Side-chain changes in a minibinder against a bacterial DsbA-like protein

The target is a bacterial DSBA-like thioredoxin domain-containing protein: MNKTTLHYIYDPLCGWCYGASPLIEIADAHPNIILELHGGGMLAGASRLHMDSQFREHIQQSDKRIAAMTGQIFGDDYLKMLNEPNLVLDSAPPLLAILAASKQDSAFAMLKASQHAHYVLGLHISDPNVLSNIAKKIGLDIQQYQHDYAQQEATALDEHIHHSRQLLDQSGSSGFPTLLIKQENKWLRVPLHNYLGDVDKWQQFLDTLVAANN

The starting design is a 72-residue minibinder: SQEELLAEVKFPSFLKVNEKRMKKLQKERGVPFAPIIDKKSVESKEGENGAKEFLRLFFPAEEIEKIIEGLK

In silico complex, binder last:
């Protein structure tokens, strides 16, 4: 029995990826789907966002569109966090956390918990200490998590981001979120955007996709 | 429909930000910044890639594709 592998190209600080989270959760939970996560590093390291009033206004405008389209909750503490002076949004720490969690088969659990911490609870997921607390809450072995986090930072993050960007380019997609399936040595885009906010149609589509792929 | 919602989206006015000012901020802060996003800026691969990096802050992949294609 062959499972269908889907490749999710995302960033933990991408609002539209938070909007897609209910759809990705359905894919992750699907008994005949294997979900692989590929972090794009939208705001990683040198690309980190130093918030100012201009970016804040447009992020808030985008968040309202995401909420209207998807029903996702943007919490009051998140809205308060966006107004902090000197806020910096850096995707590298949460990507490292997800890579470390993947060593314990918990990459999506870590992504989902990190998005909730950021978009609902207004916690700074660019802070490694916040991420360690999340890892503890989702049940990871903390000593192994901290070891793997440090190892990924030293050796693997840049290569992971580079590979994710190569997949994005090969698929012809311009950004995040992107979901891919490989068929006959070609990367094909799964039309995730068409189902934002419609989990029932998405479930039916995934069942059809899995059936066609067998 | 998602297509009808996308048709109502207006580009933020800051997408036409002064290029000199934004290059200065990028150099000083190490932040990706928006060049002016127009037909001229997306004629090269480098300009198109820069536009995509900035637009990802606010738009999903499919909307970015429509924006870039509409400028060409």
């Amino acid at each position: 029995m062959n499972k269908t592998t889907l490749h999710y190209i995302y960033d933990p600080l991408c609002g539209w990826c938070y909007g897609a989270s209910p759809l990705i959760e359905i894919a992750d939970a699907h008994p005949n789907i294997i979900l692989e996560l590929h972090g794009g590093g939208m705001l990683a390291g040198a690309s980190r966002l130093h918030m100012d009033s201009q970016f804040r206004e447009h992020i808030q405008q985008s968040d309202k569109r995401i909420a209207a389209m998807t029903g996702q909750i943007f919490g009051d503490d998140y809205l308060k966090m966006l107004n902090e002076p000197n806020l910096v949004l850096d995707s590298a720490p949460p990507l490292l956390a997800i890579l470390a969690a993947s060593k314990q088969d918990s990459a999506f659990a870590m992504l989902k918990a990190s998005q909730h911490a950021h978009y609902v609870l207004g916690l700074h997921i660019s802070d490694p200490n916040v991420l360690s607390n999340i890892a503890k809450k989702i049940g990871l072995d903390i000593q192994q998590y901290q070891h793997d986090y440090a190892q990924q930072e030293a050796t693997a993050l840049d290569e992971h981001i580079h590979h994710s960007r190569q997949l994005l380019d090969q698929s012809g997609s311009s950004g995040f979120p992107t979901l891919l399936i490989k068929q006959e040595n070609k990367w094909l885009r799964v039309p995730l955007h068409n189902y934002l906010g419609d989990v029932d149609k998405w479930q039916q589509f995934l069942d059809t996709l899995v059936a066609a792929n067998n | 429909s998602q297509e009808e919602l996308l048709a109502e989206v207006k580009f933020p006015s800051f997408l036409k930000v002064n290029e000199k000012r934004m290059k200065k901020l990028q150099k000083e802060r190490g932040v990706p910044f928006a060049p002016i996003i127009d037909k001229k800026s997306v004629e090269s691969k480098e300009g198109e890639n820069g536009a995509k990096e900035f637009l990802r802050l606010f738009f999903p992949a499919e909307e970015i594709e429509k924006i870039i294609e509409g400028l060409k």

The target site combines hydrophobic residues (Trp16, Met42, Leu43, Phe55, Ile59), a loop running through Ser174, Gly175 and Phe176, and the positive charges of Arg65, Arg165 and Arg189. All structures and binding effects here are computed, not measured. Each mutant is made from, and compared with, the working design, meaning the best so far.

1. Is the mutant with glutamine 2 to aspartate, valine 9 to arginine and phenylalanine 14 to histidine worse at binding than the starting design? Prediction: Yes, it is worse. The binder shifts, losing the contacts of its Gln2 with target Met69 and the Leu196 backbone, and of its Phe14 with target Gln54 and His58. None of the new residues finds a steady partner, which may explain the loss. The starting design stays.

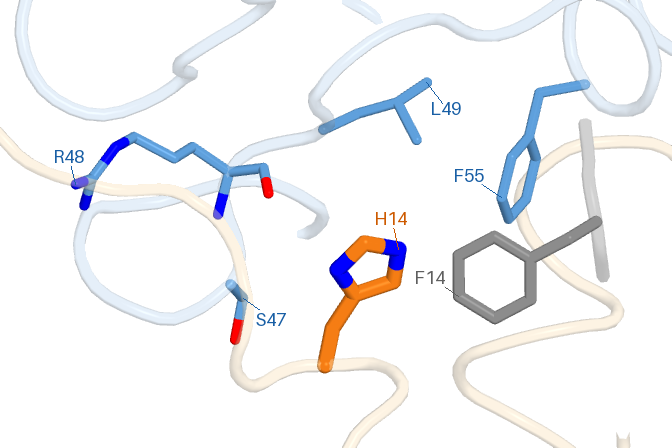
Phenylalanine 14 to histidine, with the old binder laid onto the new pose, the old side chain gray, the new one orange, and target Ser47, Arg48, Leu49 and Phe55 blue. In every panel, a dashed line is a polar contact in that particular model; the text follows the consensus of the predictions, so the two can differ.

2. Is the leucine 6 to isoleucine mutant affinity-enhancing, affinity-reducing or neutral? Prediction: Affinity-enhancing. Binder Leu6, in helix 1, only grazes target His193, and isoleucine makes no lasting contact, so the contacts do not explain the gain. The change is carried forward.

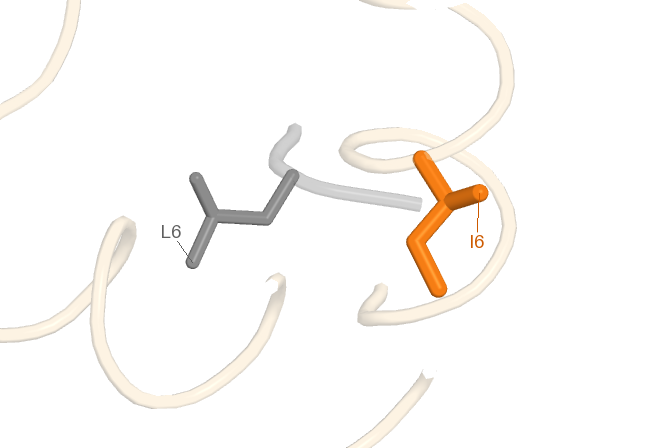
Leucine 6 to isoleucine, with the old binder laid onto the new pose and no target residue near enough to draw.

3. Does changing phenylalanine 11 to tyrosine weaken the interaction? Prediction: No, it is essentially unaffected. Neither ring engages the target steadily from this binder loop, so the added hydroxyl probably has little to act on. The change is not kept.

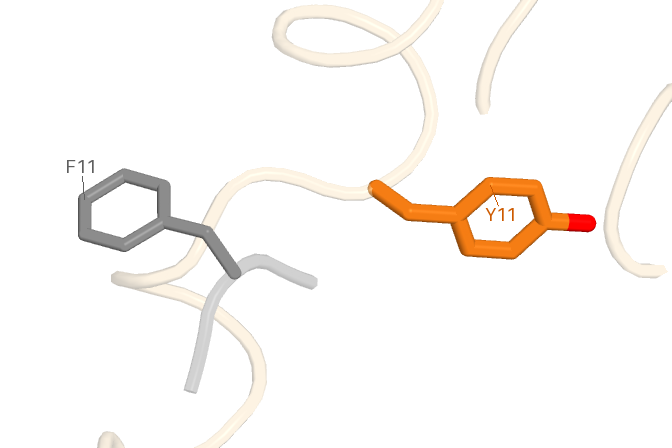
Phenylalanine 11 to tyrosine, with the old binder laid onto the new pose and no target residue in range.

4. What is the net effect of changing glutamate 8 to arginine, leucine 15 to glutamine and arginine 56 to lysine? Prediction: A large loss in binding. The mutant cannot be placed reliably on the target and is dropped. In the working design, Arg56 lies against target Gly175 and Phe176 and hydrogen-bonds to the Ser174 backbone. Lysine keeps the charge but lacks the flat guanidinium group that may suit this loop. Binder Arg8 could also repel target Arg65, and losing binder Leu15 could loosen the fold.

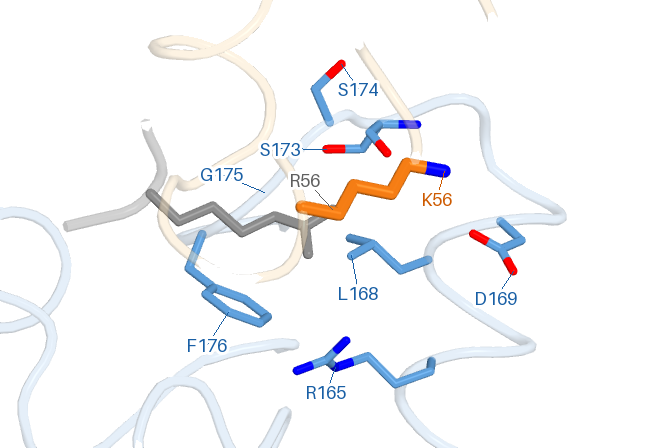
Arginine 56 to lysine, laid onto the earlier pose, with target Arg165, Ser174, Gly175 and Phe176.

5. Does the mutant with arginine 29 to phenylalanine, phenylalanine 58 to serine and glutamate 62 to arginine bind worse than the working design? Prediction: Yes, far worse. No trustworthy pose emerges, and the changes are discarded. Serine is probably too small to replace binder Phe58 against target Phe55, His58 and Ile59. Binder Arg62 reverses a charge that pairs with target Arg189. Either could matter more than losing binder Arg29, which only brushes target Ala46 and Ser47.

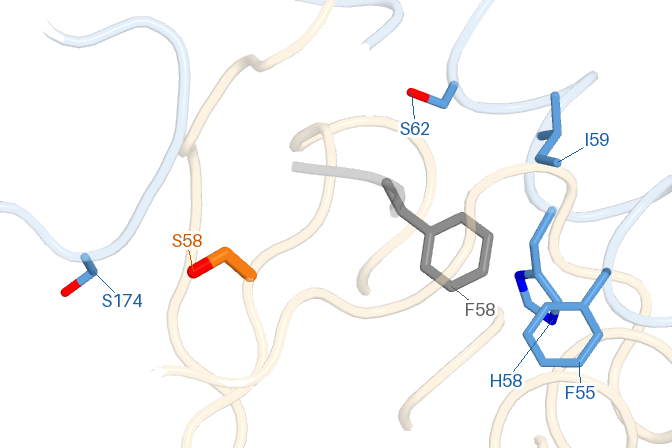
Phenylalanine 58 to serine, laid onto the earlier pose, with target Phe55, His58, Ile59 and Ser62.

6. Do the changes leucine 25 to tryptophan, phenylalanine 58 to histidine and glutamate 65 to aspartate enhance affinity, reduce it or leave it alone? Prediction: They reduce it. Histidine at binder position 58 keeps the backbone hydrogen bonds to target Trp16 and Ser62 but loses the packing against Phe55 and Ile59, suggesting that a smaller, more polar ring suits this patch poorly. Binder Trp25 now reaches target Phe55 and binder Asp65 keeps glutamate's polar contacts, but these apparently do not compensate. The working design stays.

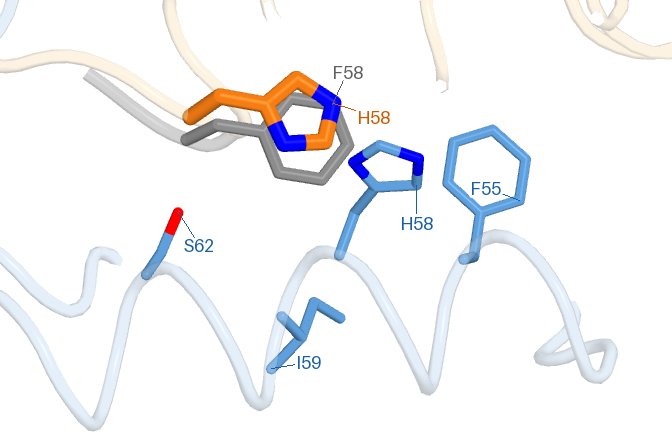
Phenylalanine 58 to histidine, with target Phe55, His58, Ile59 and Ser62.

7. Does changing leucine 57 to asparagine, phenylalanine 58 to valine and glutamate 62 to aspartate weaken the interaction? Prediction: Yes, greatly. The mutant has no dependable pose and is set aside. Binder Leu57 and Phe58 both rest on target Phe55, so a polar asparagine and a small valine probably strip away hydrophobic packing. The shorter binder Asp62 may also reach target Arg189 less easily.

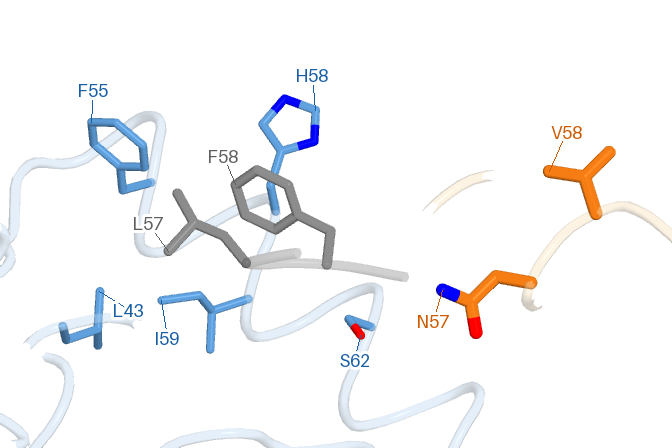
Phenylalanine 58 to valine and leucine 57 to asparagine, laid onto the earlier pose, with target Leu43, Phe55, His58 and Ile59.

8. What is the net effect of changing glutamate 8 to methionine, glutamate 53 to aspartate and glutamate 65 to aspartate? Prediction: A net gain in binding. The shorter acids keep their salt bridges, binder Asp53 with target Arg165 and binder Asp65 with target Arg189, while binder Met8 skims target Arg65. New contacts appear on helix 2, where binder Val17, Lys20 and Lys24 meet target Phe55, Asp52 and His50, respectively. The binder may sit more snugly, though no single change can be credited. All three are carried forward.

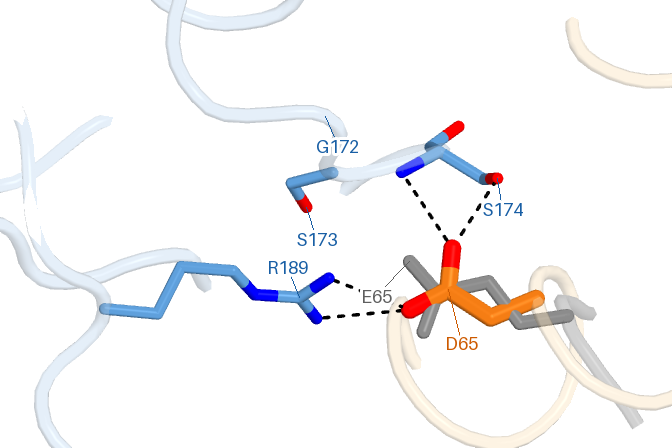
Glutamate 65 to aspartate, with target Gly172, Ser173, Ser174 and Arg189.

9. Is the mutant with lysine 16 to glycine, arginine 29 to glycine and glutamate 63 to alanine a worse binder than the working design? Prediction: Yes, much worse. Binder position 63 loses its salt bridge to target Arg65, and position 29 its packing against target Ala46. The pose moves, and binder Ser13 and Val17 lose contacts too. Glycines tend to destabilize helices and may loosen helix 2 here. None of the changes is kept.

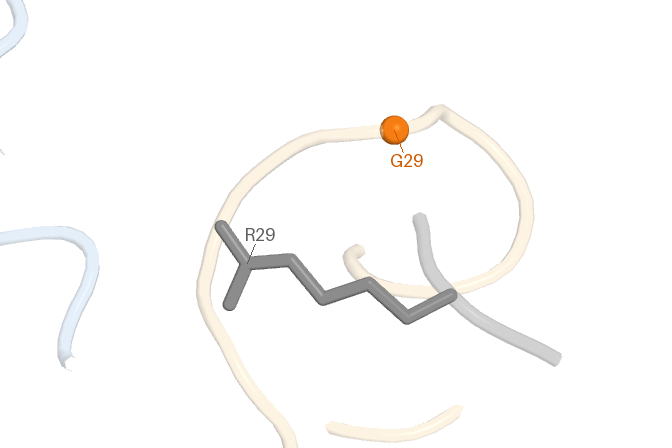
Arginine 29 to glycine, with the old binder laid onto the new pose and no target residue close enough to show.

10. Is the mutant with methionine 8 to phenylalanine, glutamate 62 to arginine and glutamate 63 to aspartate affinity-enhancing, affinity-reducing or neutral? Prediction: Strongly affinity-reducing. Binder positions 62 and 63 give up their salt bridges to target Arg189 and Arg65. The binder shifts, and its Lys20 parts from target Asp52. New contacts, binder Phe8 with target His58 and binder Arg62 with target Asn194, seem a poor exchange for the charge pairing. The mutant is dropped.

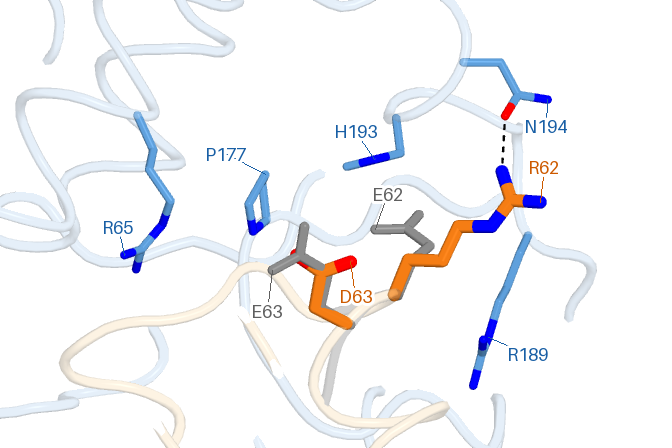
Glutamate 62 to arginine and glutamate 63 to aspartate, with target Arg65, Arg189, His193 and Asn194.

11. Does changing phenylalanine 14 to tryptophan, lysine 24 to glutamine and aspartate 53 to serine weaken the interaction? Prediction: Yes, it does. Binder Trp14 and Gln24 preserve the packing against target His58 and His50, but the uncharged Ser53 loses the salt bridge to target Arg165. Neighbouring binder Phe54 and Leu57 lose touch with target Phe55 and Met42, respectively, so that bridge may help seat helix 4. The working design stays.

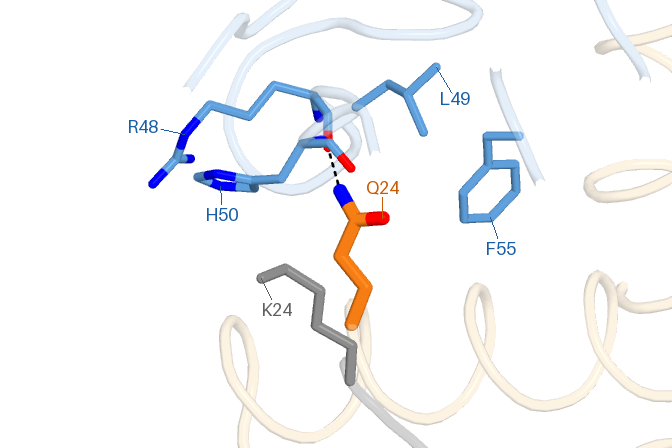
Lysine 24 to glutamine, with target Arg48, Leu49, His50 and Phe55.

12. What is the net effect of changing phenylalanine 14 to tyrosine, glutamate 62 to arginine and isoleucine 64 to tyrosine? Prediction: A large loss in binding. The pose is too uncertain to read, and the mutant is discarded. Binder Arg62 may repel target Arg189, and binder Tyr64 may crowd target Ser174. Arginine at position 62 again accompanies a large predicted loss, though always alongside other changes.

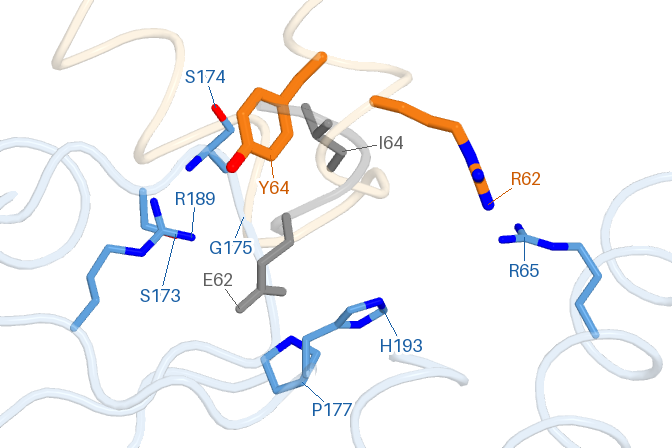
Glutamate 62 to arginine and isoleucine 64 to tyrosine, laid onto the earlier pose, with target Ser174, Gly175, Arg189 and His193.

13. Does the mutant with asparagine 18 to tyrosine, glutamate 28 to asparagine and alanine 51 to isoleucine bind worse than the working design? Prediction: No, it binds better. Binder Tyr18 and Ile51 make no steady target contact, and Asn28 only grazes target Ala46. However, binder Lys20 and Arg21 gain hydrogen bonds to target Gln54 and the Arg48 backbone, and binder Leu25 settles against target Ser47. The benefit is probably indirect, perhaps through the positioning of helix 2. All three changes are carried forward.

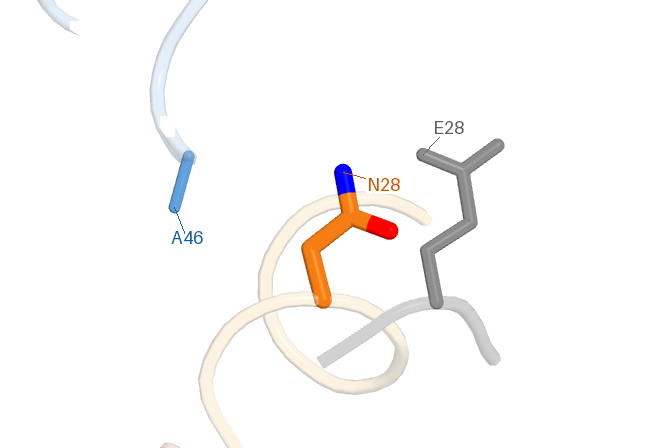
Glutamate 28 to asparagine, with target Ala46.

14. Do the changes lysine 52 to tyrosine, arginine 56 to methionine and phenylalanine 58 to arginine enhance affinity, reduce it or leave it alone? Prediction: They reduce it sharply. Binder Met56 loses arginine's hydrogen bond to the target Ser174 backbone, although binder Tyr52 now bonds there. Binder Arg58 adds hydrogen bonds to target His58 and Gln61 but leaves Phe55 and Ile59, and helix 2 sheds hydrogen bonds. Polar contacts seem unable to replace the phenyl ring's packing. The changes are not kept.

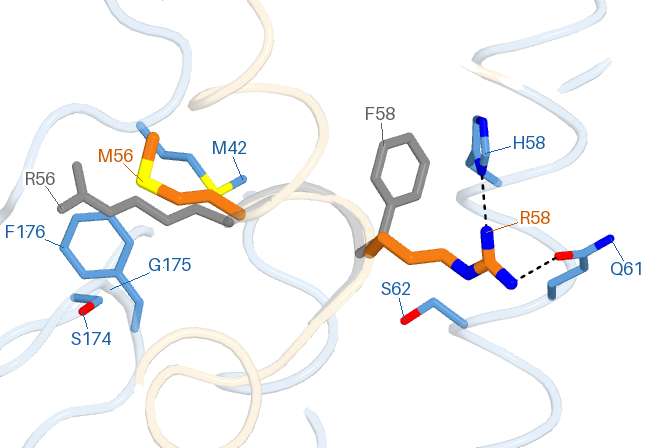
Phenylalanine 58 to arginine and arginine 56 to methionine, with target Met42, His58, Gln61, Ser174 and Phe176.

15. Does changing arginine 29 to alanine weaken the interaction? Prediction: No, it is about the same. Binder Arg29 lies against target Ala46 and hydrogen-bonds to Ser47, whereas alanine hardly reaches Ala46. These contacts appear dispensable, so the predicted loss in mutant 9 probably stems from the glycines or the missing binder Glu63. The working design keeps its arginine.

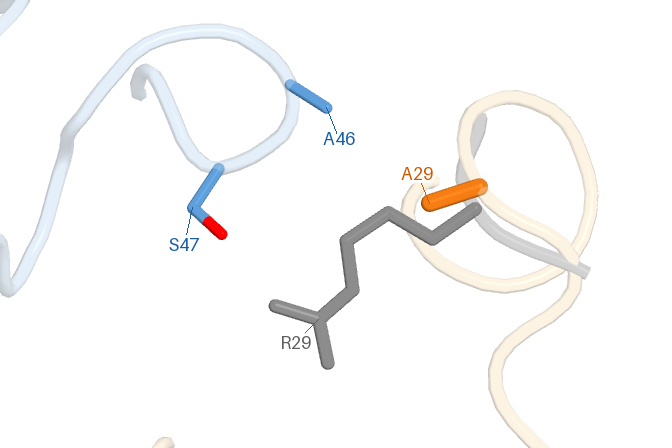
Arginine 29 to alanine, with target Ala46 and Ser47.

The best design is mutant 13, which has a confidently modelled interface and is predicted to bind far better than the start. It carries Ile6, Met8, Tyr18, Asn28, Ile51, Asp53 and Asp65: SQEELIAMVKFPSFLKVYEKRMKKLQKNRGVPFAPIIDKKSVESKEGENGIKDFLRLFFPAEEIDKIIEGLK

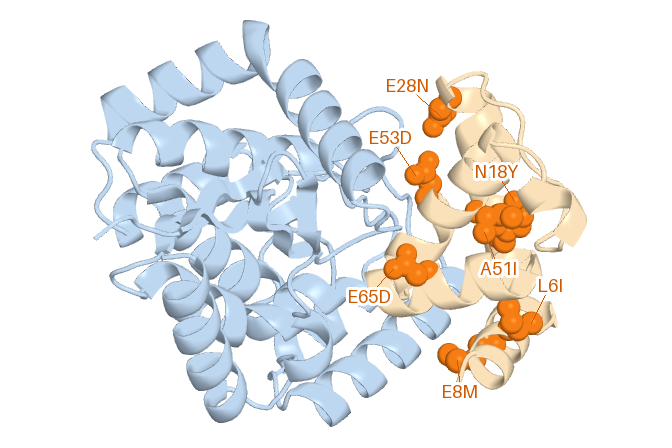
The final complex, with the target pale blue, the binder pale orange and the changed side chains as orange spheres.

The predictions favor a binder anchored by helices 4 and 5, though most of the evidence comes from combined changes. Hydrophobic Leu57 and Phe58 cover the target patch around Phe55, while binder Arg56, Ala61 and Ile64 fit along the target's Ser174 to Phe176 loop. Acids suit the target's arginines: binder Asp53 pairs with Arg165, Glu63 with Arg65 and Asp65 with Arg189. Glutamate is also favored at binder position 62, although in the final model it only lies against target His193. Helix 2 extends the interface through binder Phe14, Val17, Lys20 and Arg21, while position 29 tolerates alanine.

The predictions argue against small or polar replacements at binder positions 57 and 58, arginine at 62, removing the acid at 53 or 63, replacing Arg56, and putting glycines into helix 2.